# Mutating a nanobody against the Fic protein

A cysteine sits on a helical face of Fic, the filamentation induced by cAMP protein from Pseudomonadota, with a histidine next door and an aspartate and a lysine a turn away on either side. Our binder, a 121-residue nanobody, is modelled over this patch. Every verdict on binding here comes from a prediction, and the structures too are computed rather than measured.

Target sequence: MLYMLDAVEKTAAEGITTIQDINSLLLDYKHCIRAKHKFYSQDLINNLFSYPYTKIEFVQHDLKVSRLTATRYLDVLAEDGLLVKRKFGRSNHYINEPLFRILTGEPPPTGE

Starting nanobody: QVQLQESGGGLEQPGGSLRLSCATSGVISRILIMGWYRQAPGKQRELVATFIRRPYPTYADFVEGRFTISRDNAKNTVYLQMNGLRPEDTAVYYCHAMAREGEDDKAYEYWGQGTQVTVSS

Structure prediction before any mutation:
Amino acid sequence: MLYMLDAVEKTAAEGITTIQDINSLLLDYKHCIRAKHKFYSQDLINNLFSYPYTKIEFVQHDLKVSRLTATRYLDVLAEDGLLVKRKFGRSNHYINEPLFRILTGEPPPTGE
Amino acid sequence: QVQLQESGGGLEQPGGSLRLSCATSGVISRILIMGWYRQAPGKQRELVATFIRRPYPTYADFVEGRFTISRDNAKNTVYLQMNGLRPEDTAVYYCHAMAREGEDDKAYEYWGQGTQVTVSS
């Protein structure tokens, strides 16, 4: 009982730290994007933090913008260093690398 | 105001090494992003390496494991160790930072003056 309770307490504390790290990272992205780009929106931040990666199609759907506009947003964020553009198969993925590392403890895969 | 000053550029032979330094000065309340960009003649400026969060830097694909970014918080300095230099690495290298200042909810962007790296062919 005490051994299992100690393990549960450690796992819960690590989960709280992970959530705090993600929240801090989200605020950093919000401040950076809002400072540099008029296209900042809460929908964009939510998109970038729903998964450790995003795609042009996801941004089109979530922000209700054209493919050209979604591509422009994501490419600009990659030029800023906020996303890492990787090609997997025939589609480009834009990776939120700090978020990927928080969630998995590993660097994201390199593209093909 | 954050001020960035690069040093360590110069001329090298292919396969050589250089260590770039970027000293920060001024009042810094919170650095959000810090890293290096480069711009070759006639080309757009491009990311080389960046920190958004320690300890995990992000590198551009062309780095191919040859460069290492690091930070010394005690000295408010960021470094770019450049190994295996190639002629295509010839460019002006810029230190870059974004930081929050004061109680303002805004981040501000800062660039250094640049340091020239030239790799002979």

Numbering runs sequentially along each chain, without an antibody scheme. The nanobody surrounds that cysteine, target Cys32, with Leu32 and Ile33 from CDR1 and Met98 from CDR3. CDR2 covers target Tyr29 and Leu82, while binder Asp61 and Glu109 form salt bridges with target Arg86 and Lys36, respectively. Each mutant is made from the current lead, the best design so far, and compared with it.

## p.Ile52Ser

The prediction marks p.Ile52Ser as strongly affinity-reducing. In the current lead, Ile52 of CDR2 rests against target Tyr29 and Leu82; with serine, the nanobody cannot be placed reliably. A short, polar side chain is presumably a poor cover for these hydrophobic residues. Ile52 stays.

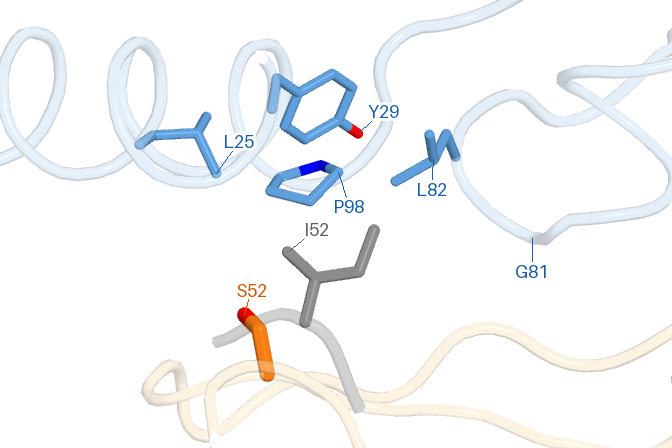
The p.Ile52Ser mutant laid onto the earlier pose near target Tyr29 and Leu82, with the old side chain gray, the new one orange and target residues blue. Only one of the repeated predictions is pictured each time, with dashes for its possible hydrogen bonds; the text follows the consensus of the predictions, so the two can differ.

## p.Ala107Glu

For the binder carrying p.Ala107Glu, predicted association is heavily disfavored relative to the current lead. Ala107 of CDR3 sets its methyl group against target His31, and the mutant has no dependable binding geometry. I suspect a long, charged side chain does not fit there, so alanine is retained.

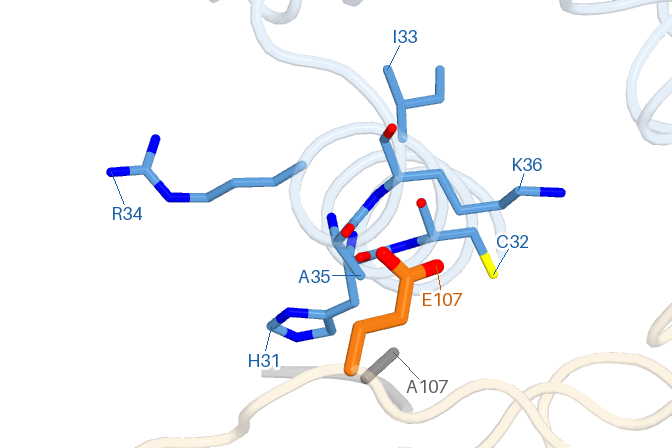
The p.Ala107Glu mutant laid onto the earlier pose, beside target residues His31 through Lys36.

## p.Met98Tyr

The p.Met98Tyr mutation is expected to be very detrimental to binding. Binder Met98 lies along target Cys32 and Lys36, whereas tyrosine yields no convincing complex. Its broad, rigid ring may be too much for a space that takes a flexible chain. The mutation is dropped.

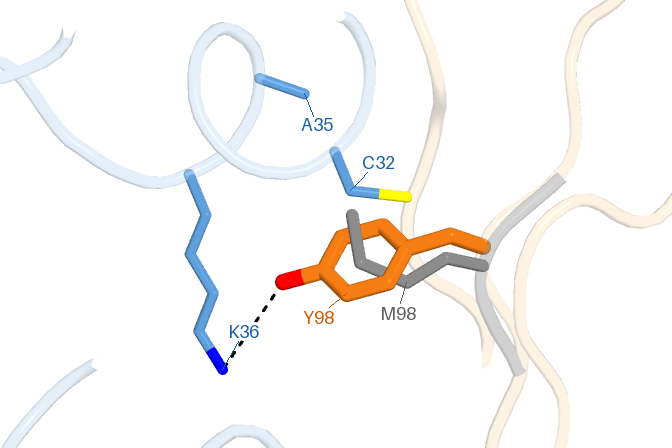
The p.Met98Tyr site with target Cys32, Ala35 and Lys36.

## p.Met98Val

With p.Met98Val, the prediction is essentially no change in binding. Valine meets target Cys32 and Lys36 as methionine does, which suggests that neither the sulfur nor the full length is needed. The starting nanobody remains the current lead.

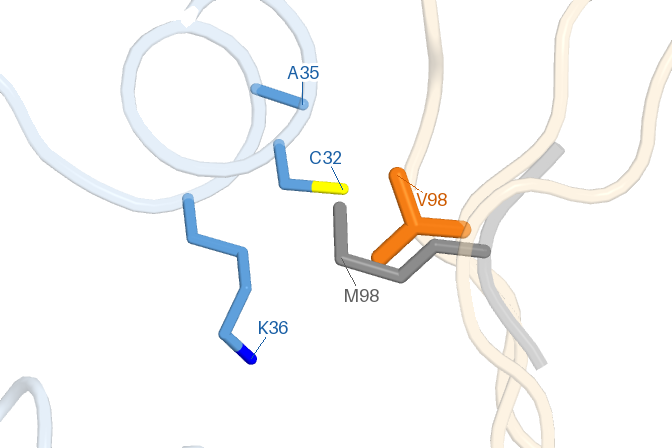
The p.Met98Val site facing target Cys32, Ala35 and Lys36.

## p.Leu32Gly

My reading of the prediction is that p.Leu32Gly greatly weakens binding. Binder Leu32 leans on target Asp28 and Cys32, and without it the nanobody's placement becomes uncertain. Glycine removes the contacting side chain and may also loosen CDR1. Leucine is kept.

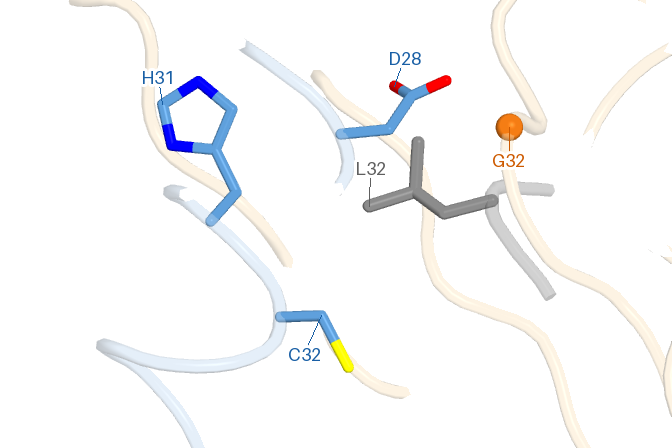
The p.Leu32Gly site with target Asp28, His31 and Cys32.

## p.Tyr56Phe/p.Thr58Phe

Modelled binding after p.Tyr56Phe/p.Thr58Phe moves sharply downward. In the current lead's CDR2, Tyr56 lies against target Arg101, while Thr58 touches target Val84 and hydrogen-bonds to Glu97. The mutant gives no trustworthy arrangement and is discarded. Both hydroxyls disappear and position 58 becomes much bulkier, so this pair cannot tell us which change does the damage.

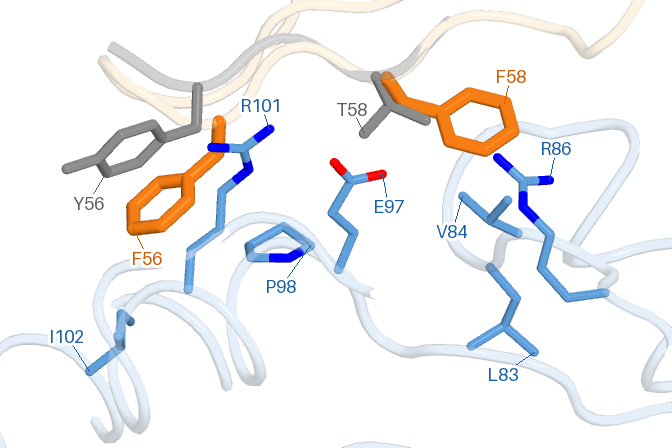
The p.Tyr56Phe/p.Thr58Phe mutant laid onto the earlier pose, near target Val84, Glu97 and Arg101.

## p.Ile33Leu

The computed verdict on p.Ile33Leu is affinity-enhancing. This CDR1 residue contacts target Cys32 before and after, and elsewhere binder Arg54 gains a salt bridge to target Asp21. Moving the side-chain branch one carbon away from the backbone may let the loops settle more comfortably. This mutant becomes the current lead.

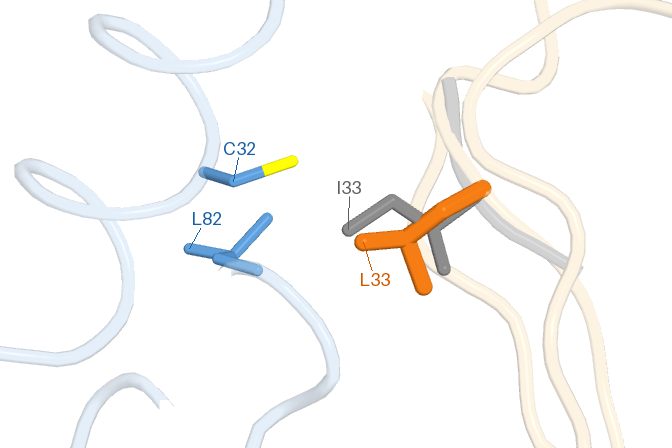
The p.Ile33Leu site with target Cys32 and Leu82.

## p.Ala107Arg

With p.Ala107Arg, association is predicted to be less favorable than for the current lead. Alanine's contact with target His31 goes, and arginine finds no lasting partner. Binder Ile52, Met98 and Arg100 also lose their contacts with target Tyr29, Lys36 and His31, respectively. Binder Leu32 picks up target Tyr29 and binder Tyr108 picks up target Ala35, apparently too little compensation. The long side chain seems to disturb the surrounding fit, and alanine stays.

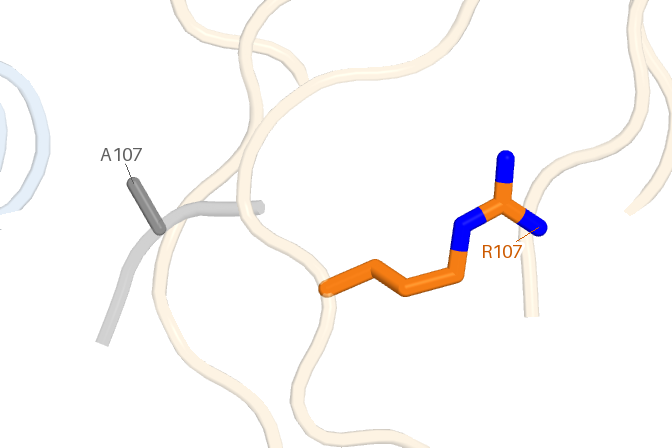
The p.Ala107Arg site with the old binder laid onto the new pose and no target residue close enough to draw.

## p.Thr58Ile

Relative to the current lead, p.Thr58Ile is predicted to be highly detrimental to binding. Binder Thr58 touches target Val84 and hydrogen-bonds to Glu97; with isoleucine, no reliable complex emerges. Isoleucine keeps the branching but is larger and lacks the hydroxyl, so the position probably needs small size, the hydrogen bond or both. That also fits the earlier phenylalanine pair. Threonine remains.

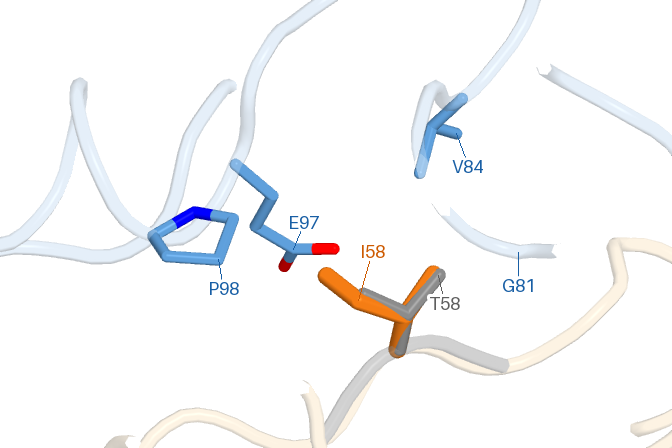
The p.Thr58Ile mutant laid onto the earlier pose, with target Gly81, Val84, Glu97 and Pro98.

## p.Arg53Ser/p.Met98Ile

The p.Arg53Ser/p.Met98Ile pair gives a better predicted binder. In the current lead, Arg53 of CDR2 touches and hydrogen-bonds to target Ser24 and forms a salt bridge with Asp28. Serine instead sits against target Asp28 and hydrogen-bonds to it, while binder Ile98 preserves the contacts with target Cys32 and Lys36.

Around target His31, binder Leu32 gains a contact, Arg100 loses its own and Asp105 gives up a backbone hydrogen bond. Neither mutation is tested alone, so the credit belongs to the pair, and both are carried forward.

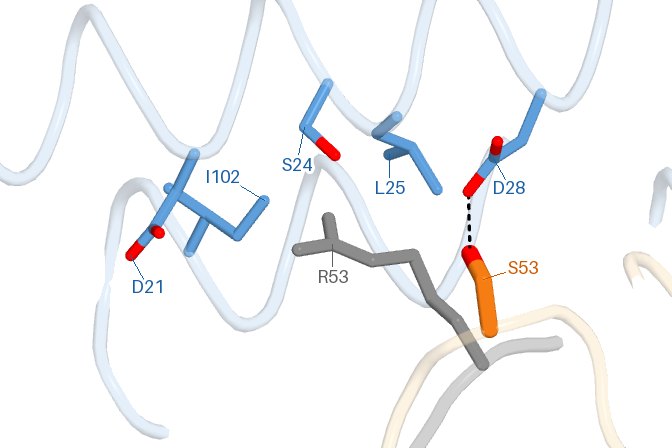
The p.Arg53Ser site with target Asp21, Ser24, Leu25 and Asp28.

## p.Ile52Gly

From the prediction, I expect p.Ile52Gly to weaken binding. The contacts with target Tyr29 and Leu82 vanish, glycine makes no persistent replacement, and the nanobody shifts on the target. As with serine, the likely cost is lost hydrophobic packing. The current lead stands.

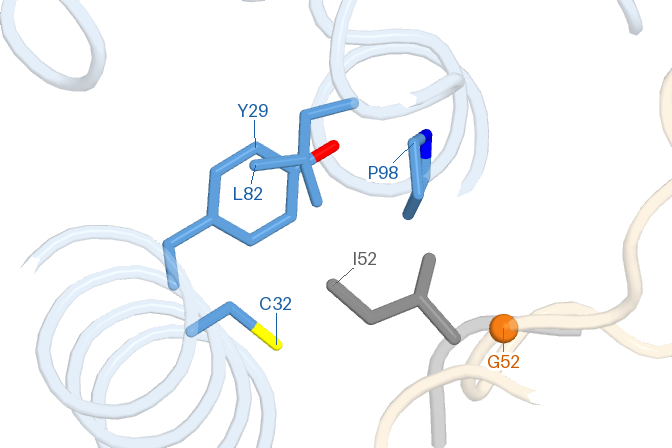
The p.Ile52Gly site with target Tyr29, Cys32, Leu82 and Pro98.

## p.Ala107Leu

After p.Ala107Leu, computed binding falls far below that of the current lead. Where alanine fits against target His31, leucine leaves the complex poorly defined. Acidic, basic and hydrophobic replacements have now all fared worse, which points to size more than charge. Ala107 is retained.

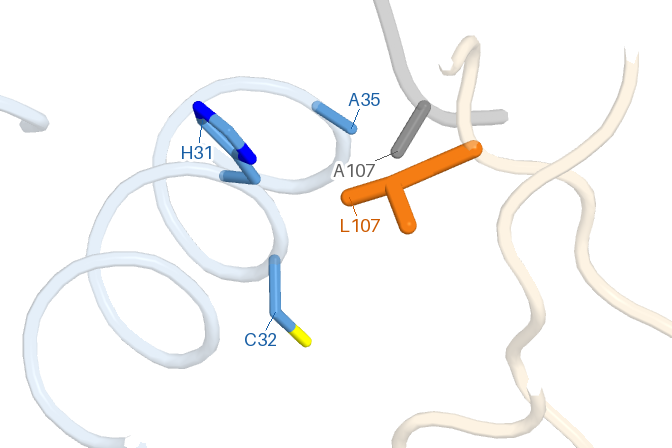
The p.Ala107Leu site with target His31, Cys32 and Ala35.

## p.Leu32His

The prediction classes p.Leu32His as affinity-enhancing. In the current lead, binder Leu32 touches target His31 and Cys32. Histidine keeps His31 and trades Cys32 for Asp28, which it both lies against and hydrogen-bonds to. A ring that can pack and donate a hydrogen bond plausibly suits this acidic spot, where glycine offers no side chain at all.

Binder Arg30 also gains a hydrogen bond to target Ser24, while framework Tyr37 loses its bond to the backbone of target Glu79. This mutant takes over as the current lead.

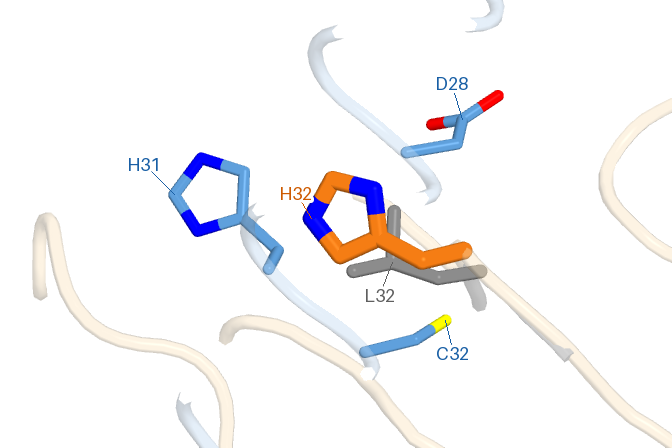
The p.Leu32His site with target Asp28, His31 and Cys32.

## p.Tyr108Ser

For the binder carrying p.Tyr108Ser, modelled association is about on par with the current lead. This CDR3 position only grazes target Ala35 with either side chain, so the ring probably contributes little to the interface. The mutation is not adopted.

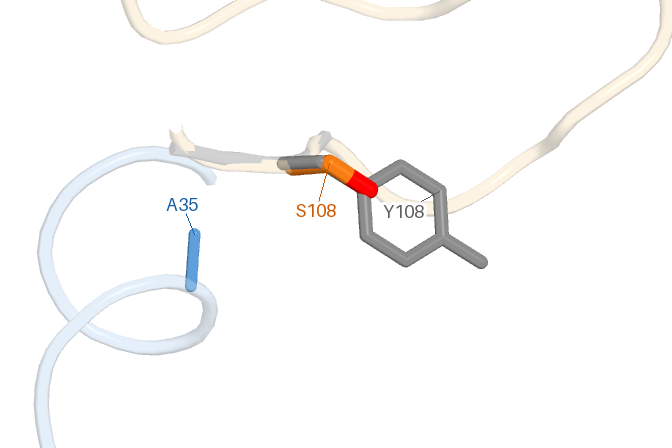
The p.Tyr108Ser site beside target Ala35.

## p.Leu33Met/p.Ile98Pro

The p.Leu33Met/p.Ile98Pro pair is expected to harm binding severely. Binder Leu33 and Ile98 both meet target Cys32, with Ile98 also reaching Lys36, and the mutant cannot be positioned with any assurance. Proline could distort the base of CDR3, since it restricts the backbone and lacks an amide hydrogen, but methionine may share the blame. Neither is kept.

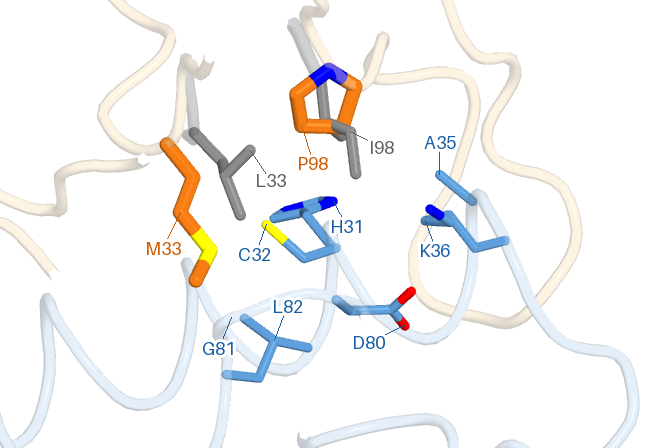
The p.Leu33Met/p.Ile98Pro mutant laid onto the earlier pose, near target Cys32, Lys36 and Leu82.

## p.Leu33Ala

For p.Leu33Ala, there is no appreciable change in predicted binding. Leucine's contact with target Cys32 dwindles to a light brush, while binder Tyr37 gains a hydrogen bond to target Lys36 that may offset the loss. Bulk seems dispensable here, and leucine's earlier advantage might reflect removal of isoleucine's branch near the backbone. Leu33 stays.

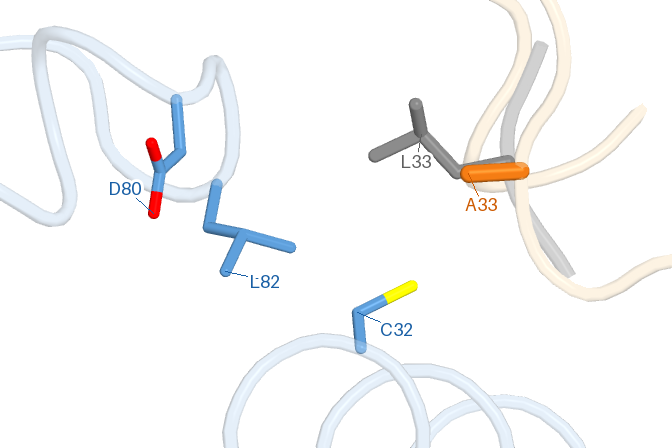
The p.Leu33Ala site with target Cys32, Asp80 and Leu82.

## p.Pro55Lys

I read the prediction for p.Pro55Lys as stronger binding. Pro55 of CDR2 has no consistent partner on the target, whereas lysine reaches target Asp21 to form a salt bridge. Binder Ile52 and Tyr56 both gain contact with target Pro98, and Tyr56 also meets target Leu25. The benefit could come from the charge pair, from freeing the loop of proline's constraint, or from both. Lys55 joins the current lead.

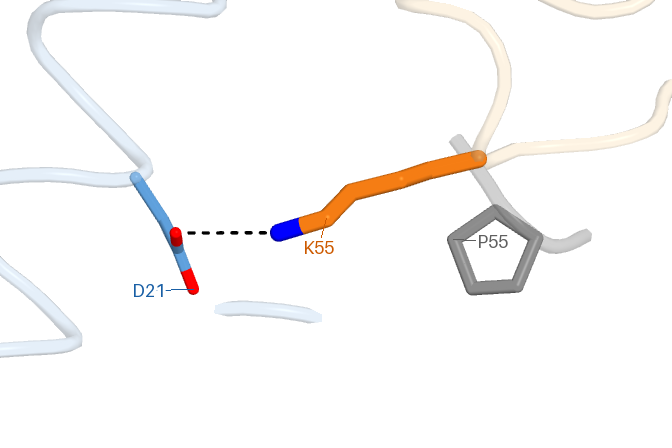
The p.Pro55Lys site with target Asp21.

## p.Asp104Glu

Modelled binding after p.Asp104Glu moves neither clearly up nor down. Neither side chain at this CDR3 position engages the target steadily, and the charge is conserved, which probably explains the indifference. Aspartate remains.

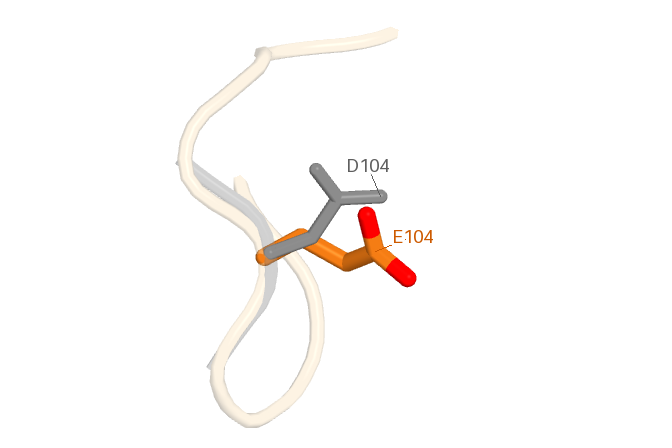
The p.Asp104Glu site, with no target residue near enough to draw.

## The final design and what Fic asks of a binder

The best design is p.Leu32His/p.Ile33Leu/p.Arg53Ser/p.Pro55Lys/p.Met98Ile. It is predicted to bind far better than the starting nanobody, with a confidently modelled interface.

Final sequence: QVQLQESGGGLEQPGGSLRLSCATSGVISRIHLMGWYRQAPGKQRELVATFISRKYPTYADFVEGRFTISRDNAKNTVYLQMNGLRPEDTAVYYCHAIAREGEDDKAYEYWGQGTQVTVSS

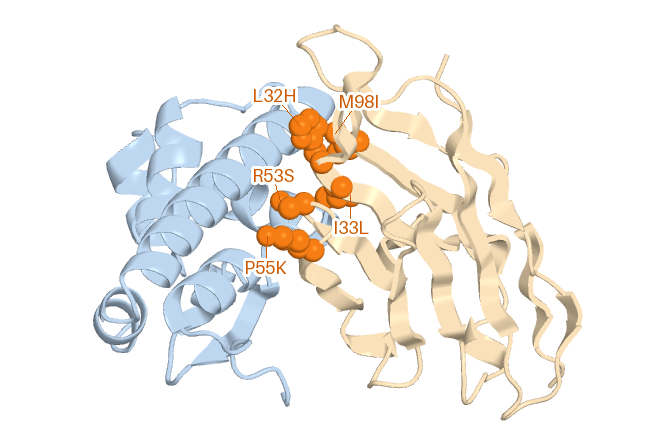
The whole final complex, with the target pale blue, the binder pale orange and side chains that differ from the start as orange spheres.

The predictions favor a hydrophobic center with polar partners around it. Target Cys32 is covered by binder Leu33 and Ile98, with alanine tolerated at 33 and methionine and valine performing alike at 98. Binder position 52 wants a substantial hydrophobic side chain, here isoleucine, against target Tyr29, Leu82 and Pro98. Beside it, binder Tyr56 spreads over target Leu25, Pro98, Arg101 and Ile102, although its contribution is never isolated.

Along the target's acidic stretch, the predictions favor hydrogen-bond donors and positive charge. Binder Arg30, His32 and Ser53 converge on target Asp28, and binder Lys55 pairs with target Asp21. The starting salt bridges from binder Asp61 and Glu109 to target Arg86 and Lys36 are still present, though untested by mutation.

Small side chains are preferred at binder Ala107, against target His31, and at binder Thr58, which touches target Gly81 and hydrogen-bonds to Glu97. In the binder, the predictions argue against enlarging either of these, shrinking Ile52, or placing glycine at 32 or tyrosine at 98; proline at 98 is suspect too, though seen only in a pair. The mutations tried at peripheral positions 104 and 108 make little difference to predicted binding.